Substitutions in a nanobody against a thiamine-binding domain protein

The target was a thiamine-binding protein domain-containing protein from Geodermatophilaceae.

Target sequence: MVIAEIQVAPSPPGTPDDPHAYVEAAIGVIQGSGLRCEVGALGTTLEGDADAVWATLRAAHEAMMAAGATGGISHLKVATVARTMDSLTAKFR

Starting nanobody, numbered sequentially along the chain: QLQLVESGGGLVQPGGSLRLSCEASGFTFRFSGMGWYRQAPGKQRELVAFIGHIDEEKYADSVKGRFTISRDNAKNTVYLQMNSLRPEDTAIYYCAKVIFNPVGGEQRPDAYWGKGTPVTVSS

Predicted structure:
């Protein structure tokens, strides 16, 4: 079980008509992965099998570049844990 | 503009097989989750099969072992192989780009779908 958080920072973040388009392209990969995920204000958290999570993180970064960004930074936190996102947060909800 | 074009539907006898195809355009196919939905008369549209960008497959319980989803990223195409068809599989089948959104704290599928291809399974 792996839990990850990714914050993408494409340069530029989007286009004049859609100012967050490249950010949203990366988030869309995660939402279309089939993995449990939660979109937050500063990043997106996801969990699953290690190979699936790492592949999704890579695809999210690549998607913002493919959408039109000329560069970008992705900040990743990756944890190998025996617990789920829900089990770690349940008492605070 | 996002387009999904289904083909391969038709009339088939119980126990028969069909292969549905869906050509996709207007989005980066290799990064997208894809799926097949179906809607029988008088019923809600249901997700039948899903394939993620890393080829992770999910199926409705009613079709497990009989239906197989696959994708060909070079052709921007997703397929549904339907074997051992039953009359209750009769429906309009829709190709979809699938995402999962929180609803009431749960991850629920949401989709952009095509026009559909009808499948009828009868004697």
């Amino acid at each position: 079980m792996v839990i990850a958080e990714i914050q993408v920072a494409p340069s530029p973040p989007g286009t004049p008509d859609d100012p967050h388009a490249y950010v949203e392209a990366a988030i869309g990969v995660i939402q279309g992965s089939g993995l449990r995920c939660e979109v937050g204000a500063l990043g997106t958290t996801l969990e699953g099998d290690a190979d699936a999570v790492w592949a999704t993180l890579r695809a999210a970064h690549e998607a913002m570049m493919a959408a039109g960004a000329t560069g970008g930074i992705s900040h990743l936190k990756v944890a190998t844990v025996a617990r789920t996102m829900d089990s770690l947060t349940a008492k605070f909800r | 503009q996002l387009q999904l074009v289904e083909s391969g539907g038709g009339l088939v006898q119980p126990g028969g097989s069909l292969r549905l195809s869906c050509e996709a355009s207007g989005f980066t196919f290799r990064f997208s989750g894809m799926g097949w939905y179906r809607q029988a008369p008088g019923k809600q549209r249901e997700l039948v099969a899903f394939i993620g960008h890393i080829d992770e497959e999910k199926y409705a319980d009613s079709v497990k072992g009989r239906f197989t989803i696959s994708r060909d990223n070079a052709k921007n195409t997703v397929y549904l192989q339907m074997n051992s068809l039953r009359p209750e599989d009769t429906a309009i089948y829709y190709c979809a780009k699938v995402i999962f959104n929180p609803v009431g704290g749960e991850q629920r599928p949401d989709a952009y779908w095509g026009k559909g291809t009808p499948v009828t399974v009868s004697s």

All structures and binding outcomes described here were computed rather than measured.

The first mutant combined G52Y and E56D in CDR2, where Gly52 had grazed target Gly32 and Ser33, and Glu56 had grazed target Ser33 and Leu35. Carrying both, the binder was predicted to bind far worse than the template, meaning the best design so far. No reliable complex emerged. Tyrosine may have been too bulky for the space beside the glycine, although the substitutions were not separated. The starting sequence remained the template.

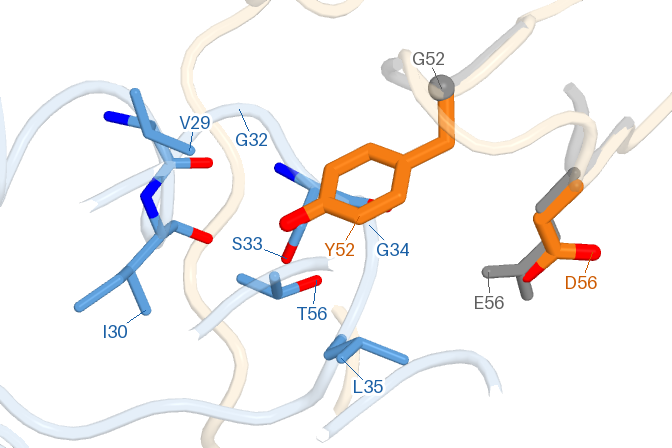
G52Y and E56D near target Gly32, Ser33 and Leu35, with old side chains in gray, new ones in orange and target residues in blue. Each close-up shows one of several predicted models, with close polar atoms joined by dashes; the text goes by what most predictions agree on, which may be fewer bonds.

I99T changed a CDR3 isoleucine that had rested against target Gln31. It was predicted to be detrimental to binding and was dropped. The binder could not be placed with confidence, but the smaller, more polar threonine probably covered the glutamine less well.

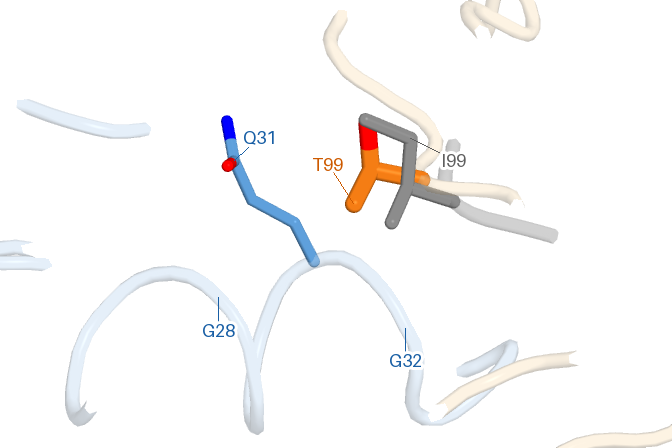
I99T beside target Gly28, Gln31 and Gly32.

S32Y replaced a CDR1 serine that had only brushed target Gly32. Predicted binding worsened sharply, and the template was kept. With no dependable model of the complex, the contacts could not explain why tyrosine fared poorly in this background.

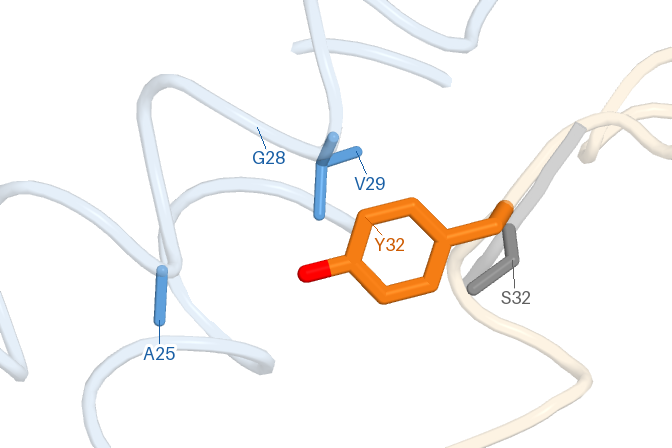
S32Y with target Ala25, Gly28 and Val29.

G52N came with N101V. Binder Gly52 had lain lightly against target Gly32 and Ser33, while Asn101 in CDR3 had hydrogen-bonded to target Gln31. The computed call was better binding, and this mutant became the template. Asn52 packed against target Ser33 and hydrogen-bonded to its backbone, and binder Ile54 gained contact with target Ala55. Val101 merely grazed target Gln31, and the backbone hydrogen bond between binder Gly33 and target Gly32 was lost. The new CDR2 contacts plausibly outweighed these losses, though neither substitution was tested alone.

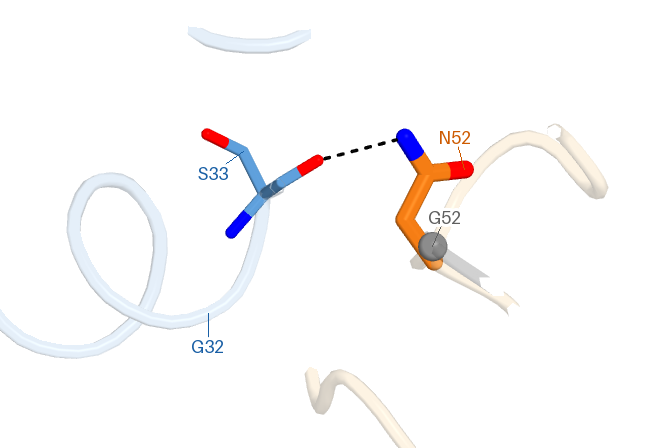
G52N beside target Gly32 and Ser33.

F31L and I54L altered two hydrophobic contacts with the target's helices. Phe31 in CDR1 had covered target Val29, Ala59, Glu62 and Ala63, and Ile54 in CDR2 had met target Ala52 and Ala55. Predicted affinity was about unchanged, so the template stayed. Leu54 kept the same partners, while Leu31 lost only target Val29. Elsewhere, binder Thr28 reached target Ala66, and binder Arg30 formed a salt bridge with target Glu62, perhaps making up for that loss.

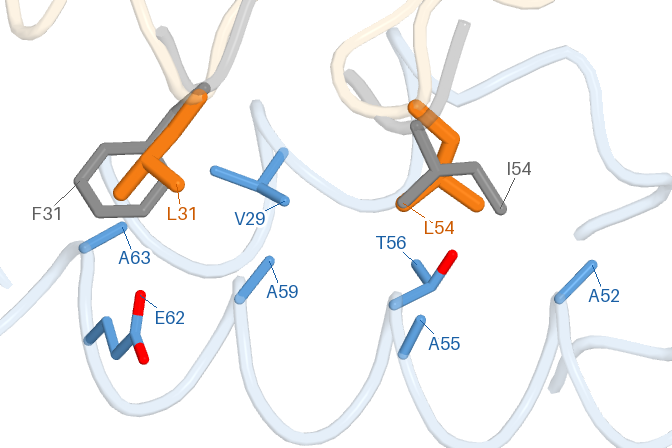
F31L and I54L among target Val29, Ala52, Ala55, Ala59, Glu62 and Ala63.

The next mutant paired G33E in CDR1 with I99F. Binder Gly33 had skimmed target Gly32, and Ile99 had leaned on target Gln31. With these substitutions, the binder was severely impaired in predicted binding and had no convincing placement. Glutamate may have forced bulk and charge against the target helix, though the larger ring at position 99 could also have contributed.

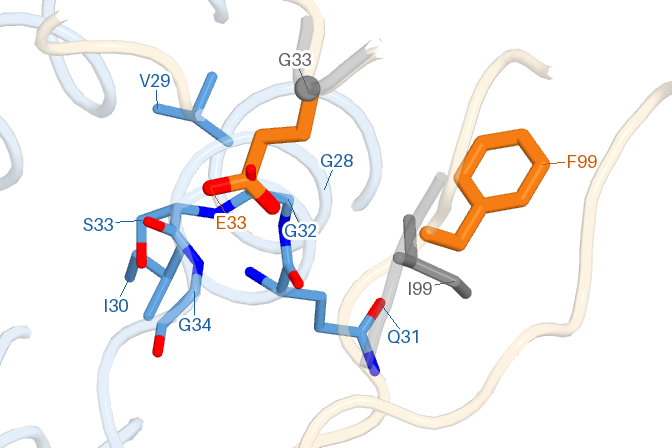
G33E and I99F near target Gly28, Gln31, Gly32 and Ser33.

T28I in CDR1 and P102V in CDR3 changed residues that had made no consistent contact with the target. The pair was predicted to be beneficial and was carried forward into the template. Ile28 settled against target Ala66, Val102 brushed target Arg36 and Cys37, and binder Gln107 gained a hydrogen bond to the backbone of target Leu35. Isoleucine may have extended the nonpolar contact, and removing proline may have let CDR3 adjust, but their shares could not be separated.

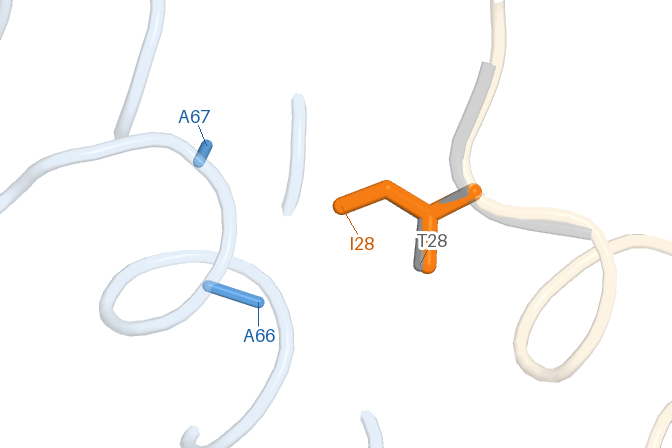
T28I beside target Ala66 and Ala67.

I28M and N52L followed. Binder Ile28 had touched target Ala66, and Asn52 had packed against target Ser33 and bonded to its backbone. Modelled binding worsened greatly, leaving no trustworthy complex, and both were discarded. Leucine resembles asparagine in size, but its side chain cannot hydrogen-bond, which offered a likely reason without clearing the methionine.

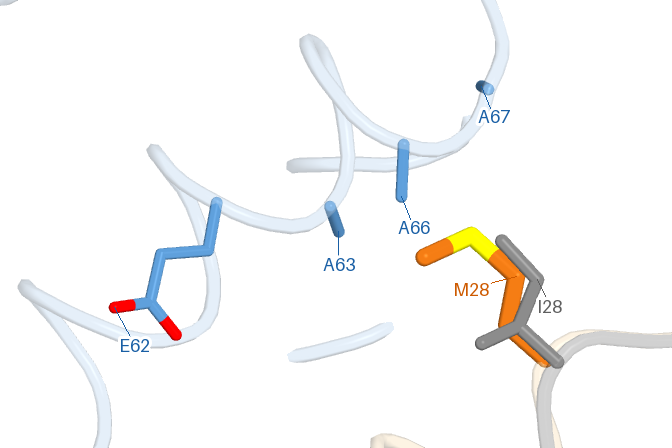
I28M with target Glu62, Ala63, Ala66 and Ala67.

G33Q was a single substitution at the binder glycine lying just in touch with target Gly32. The prediction was far worse binding, with no well-defined arrangement of the two proteins. Because glutamine is neutral, the result suggested that added bulk was enough to disrupt this close approach between the backbones.

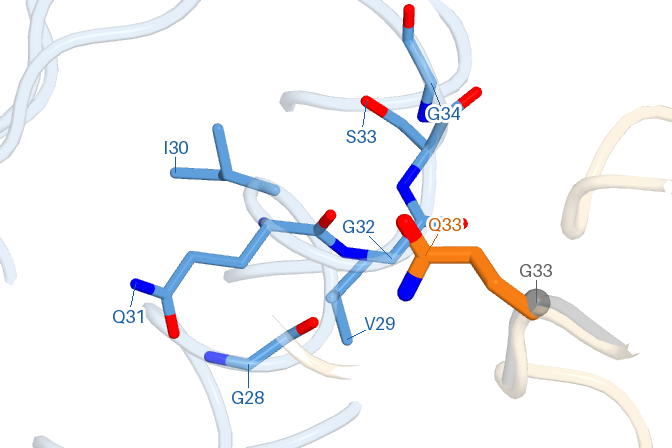
G33Q near target Gln31, Gly32, Ser33 and Gly34.

H53S was combined with Q107W. His53 in CDR2 had packed against target Ser33 and Thr56, hydrogen-bonding to the latter. Gln107 in CDR3 had lain along target Arg36 and bonded to the backbone of target Leu35 and Cys37. Predicted affinity was greatly reduced. Ser53 only grazed target Val29 and Ala59, and Trp107 covered the glutamine's partners without the hydrogen bonds. Binder Phe31 took over target Ala66 from Ile28, and Ile54 lost target Ala52. Extra aromatic surface apparently could not repay the polar contacts lost at both sites.

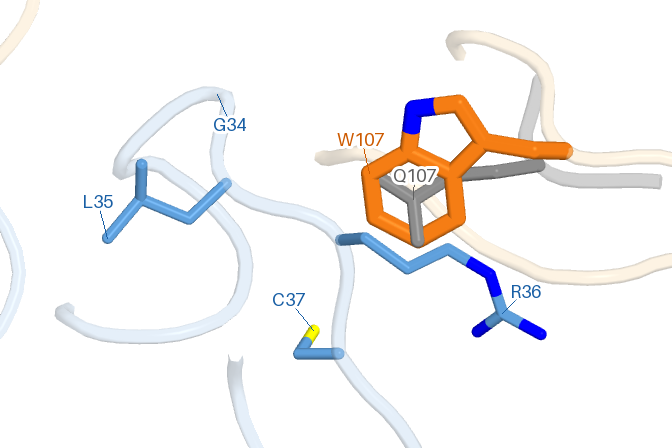
Q107W beside target Leu35, Arg36 and Cys37.

F31Y and E56D came next. Binder Phe31 had contacted target Val29, Ala59, Glu62 and Ala63, while Glu56 had just reached target Ala52. Carrying the pair, the binder was essentially unchanged in predicted binding, and the template was retained. Both new residues kept the old contacts, so the added hydroxyl seemed to matter little. The tolerance of Asp56 here also pointed toward Tyr52 as the likelier problem in the first mutant.

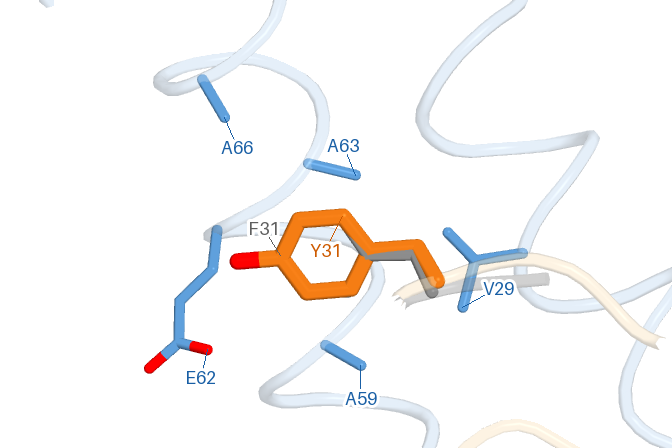
F31Y among target Val29, Ala59, Glu62, Ala63 and Ala66.

N52Q lengthened the binder side chain that had rested on target Ser33 and hydrogen-bonded to its backbone. It was predicted to be highly detrimental, and no credible complex was obtained. Glutamine offers the same amide one methylene farther out, so this site probably depended on reach as well as chemistry.

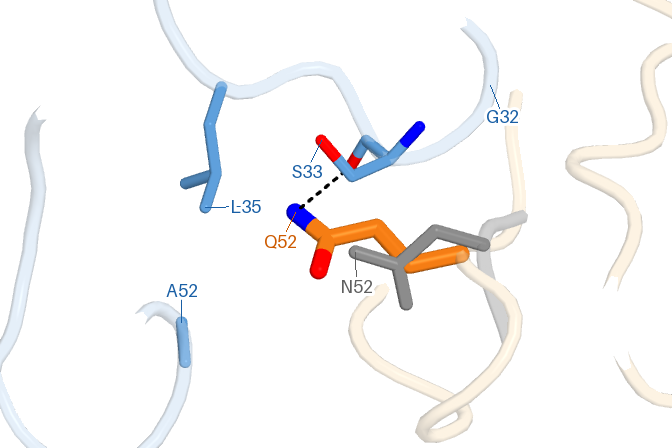
N52Q with target Gly32, Ser33, Leu35 and Ala52.

R30K exchanged one positive residue for another in CDR1, where Arg30 had made slight contact with target Ala66. Predicted binding held, and the substitution was not adopted. Lys30 found no lasting partner on the target, consistent with a peripheral position that contributed little.

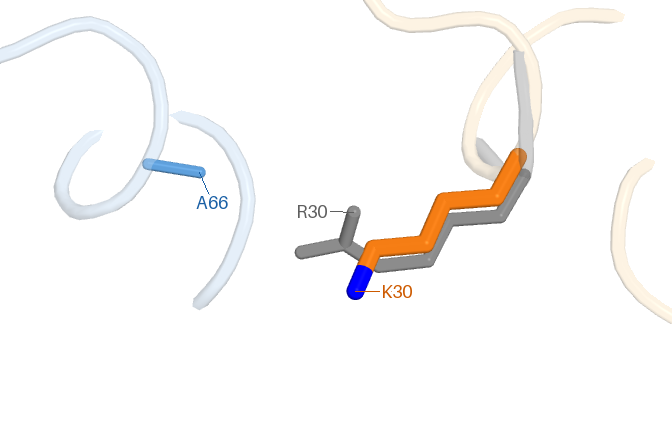
R30K near target Ala66.

G33H and H53L were made together. Binder Gly33 had skimmed target Gly32, and His53 had touched target Ser33 and hydrogen-bonded to target Thr56. The computed call was far worse binding, and the binder's position was uncertain. Crowding at position 33 would have fitted the G33Q result, and leucine also removed the hydrogen-bonding group at position 53. Either could have been responsible.

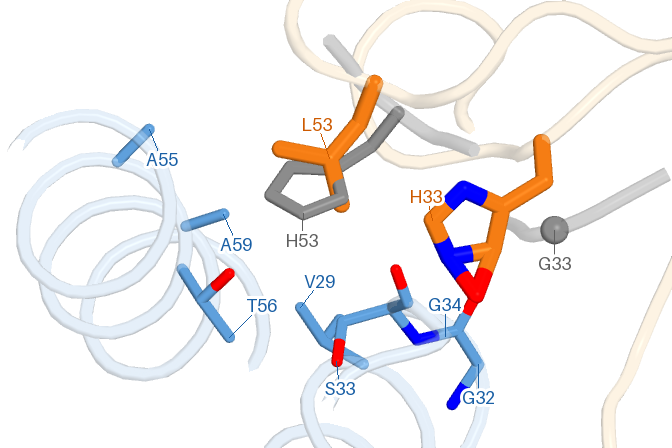
G33H and H53L near target Gly32, Ser33 and Thr56.

I99E and Q107R introduced opposite charges into CDR3. Ile99 had packed against target Gln31, while Gln107 had contacted target Arg36 and bonded to the backbone on either side of it. Expected affinity was reduced, and the template stood. Glu99 still met target Gln31. Arg107 kept the contact with target Arg36 and the bond to Leu35, but lost the bond to Cys37. That loss, repulsion between the arginines, or the less hydrophobic residue at position 99 might have explained the decline.

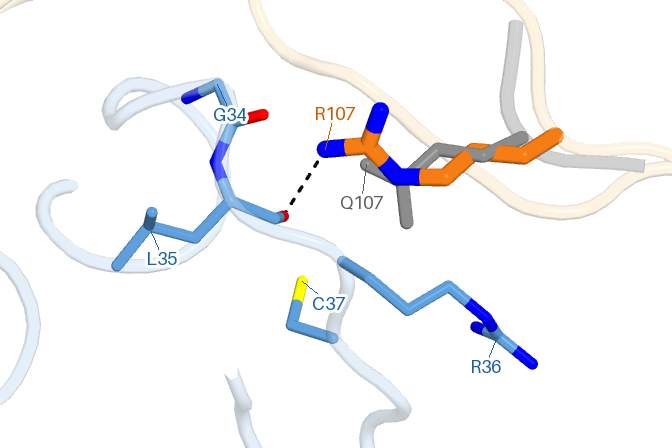
Q107R beside target Leu35, Arg36 and Cys37.

G33A added a methyl group where the binder had grazed target Gly32, and H53F replaced the histidine that had lain against target Ser33 and bonded to target Thr56. With both, the binder was predicted to be greatly impaired. Ala33 pressed on target Gly32, and Phe53 spread over target Val29, Ser33, Ala55, Thr56 and Ala59. However, the hydrogen bond was gone, and binder Phe50 lost target Ser33. Broader packing seemed a poor exchange for these contacts, and even a methyl may have held the backbones apart.

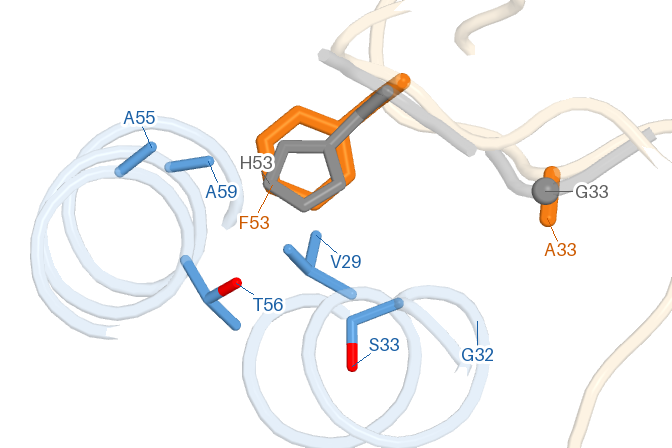
G33A and H53F among target Val29, Gly32, Ser33, Ala55, Thr56 and Ala59.

S32Y was then tried on the current template, in which binder Ser32 had no stable target contact. It was predicted to benefit binding, and this mutant became the template. Tyr32 lay over target Gly28 and Val29 and hydrogen-bonded to the backbone of target Ala25. Binder Phe31 gained target Ala66, and binder Gly33 recovered its backbone bond with target Gly32. The lack of a side chain at target Gly28 probably left room for the ring. Since the same substitution had fared very badly in the starting sequence, its value evidently depended on one or more of G52N, N101V, T28I and P102V.

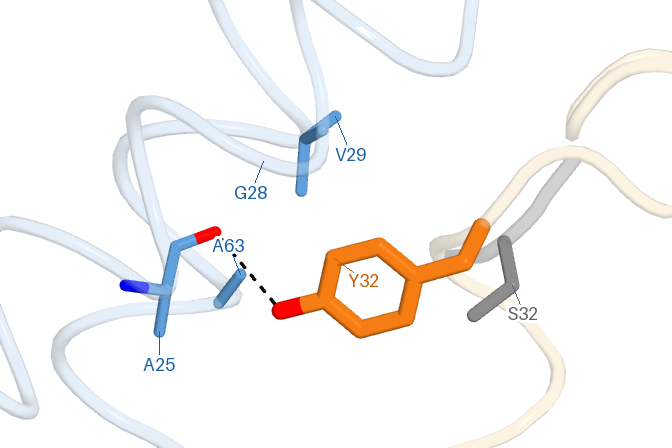
S32Y with target Ala25, Gly28, Val29 and Ala63.

F50Q replaced a CDR2 ring that had covered target Ser33 and Gly34. Predicted binding worsened steeply, with no reliable complex, and the substitution was rejected. A flexible, polar glutamine probably could not replace a flat surface laid over the end of the target helix.

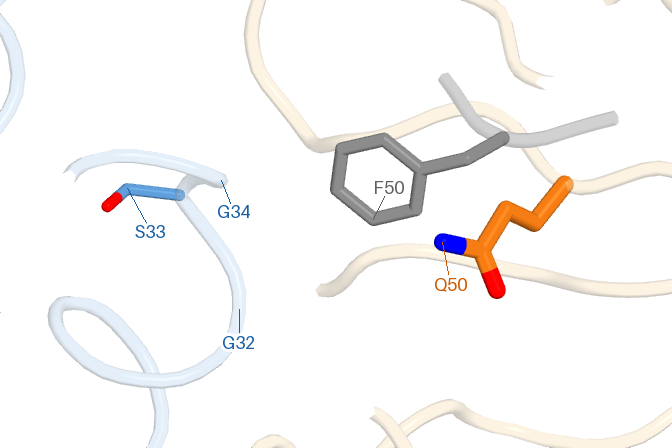
F50Q beside target Gly32, Ser33 and Gly34.

The best design overall carried T28I, S32Y, G52N, N101V and P102V. It was predicted to bind far better than the starting nanobody, and its interface was modelled with confidence.

Final sequence: QLQLVESGGGLVQPGGSLRLSCEASGFIFRFYGMGWYRQAPGKQRELVAFINHIDEEKYADSVKGRFTISRDNAKNTVYLQMNSLRPEDTAIYYCAKVIFVVVGGEQRPDAYWGKGTPVTVSS

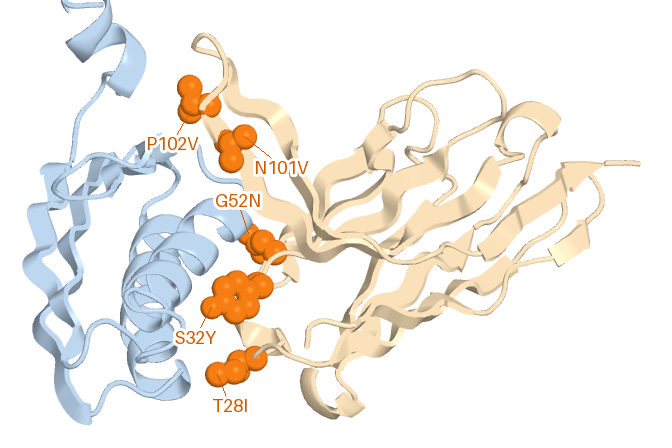
The final complex, with the target in pale blue, the binder in pale orange and side chains that differ from the start as orange spheres.

Taken together, the predictions favored a close fit around target Gln31 to Gly34, with hydrogen bonds to exposed backbone. On the binder, this meant glycine at position 33 and the short amide of Asn52, supported by bonds from the Phe100 backbone to target Gln31 and from Lys58 to target Gly34. Phe50 and Ile99 supplied nonpolar cover. To either side, the favored residues were His53, bonded to target Thr56, and Gln107, bonded to the backbone of target Leu35 and Cys37.

Against the target's helices, the predictions favored hydrophobic side chains at binder positions 28, 31 and 54, with leucine or tyrosine tolerated at 31 and leucine at 54. Tyr32 helped, but only once the other retained substitutions were present, and conservative changes at 30 and 56 appeared to matter little. The predictions argued against any side chain at 33, longer or nonpolar residues at 52, polar replacements at 50 and 99, and mutants that gave up the hydrogen bonds at 53 or 107, even in return for more packing.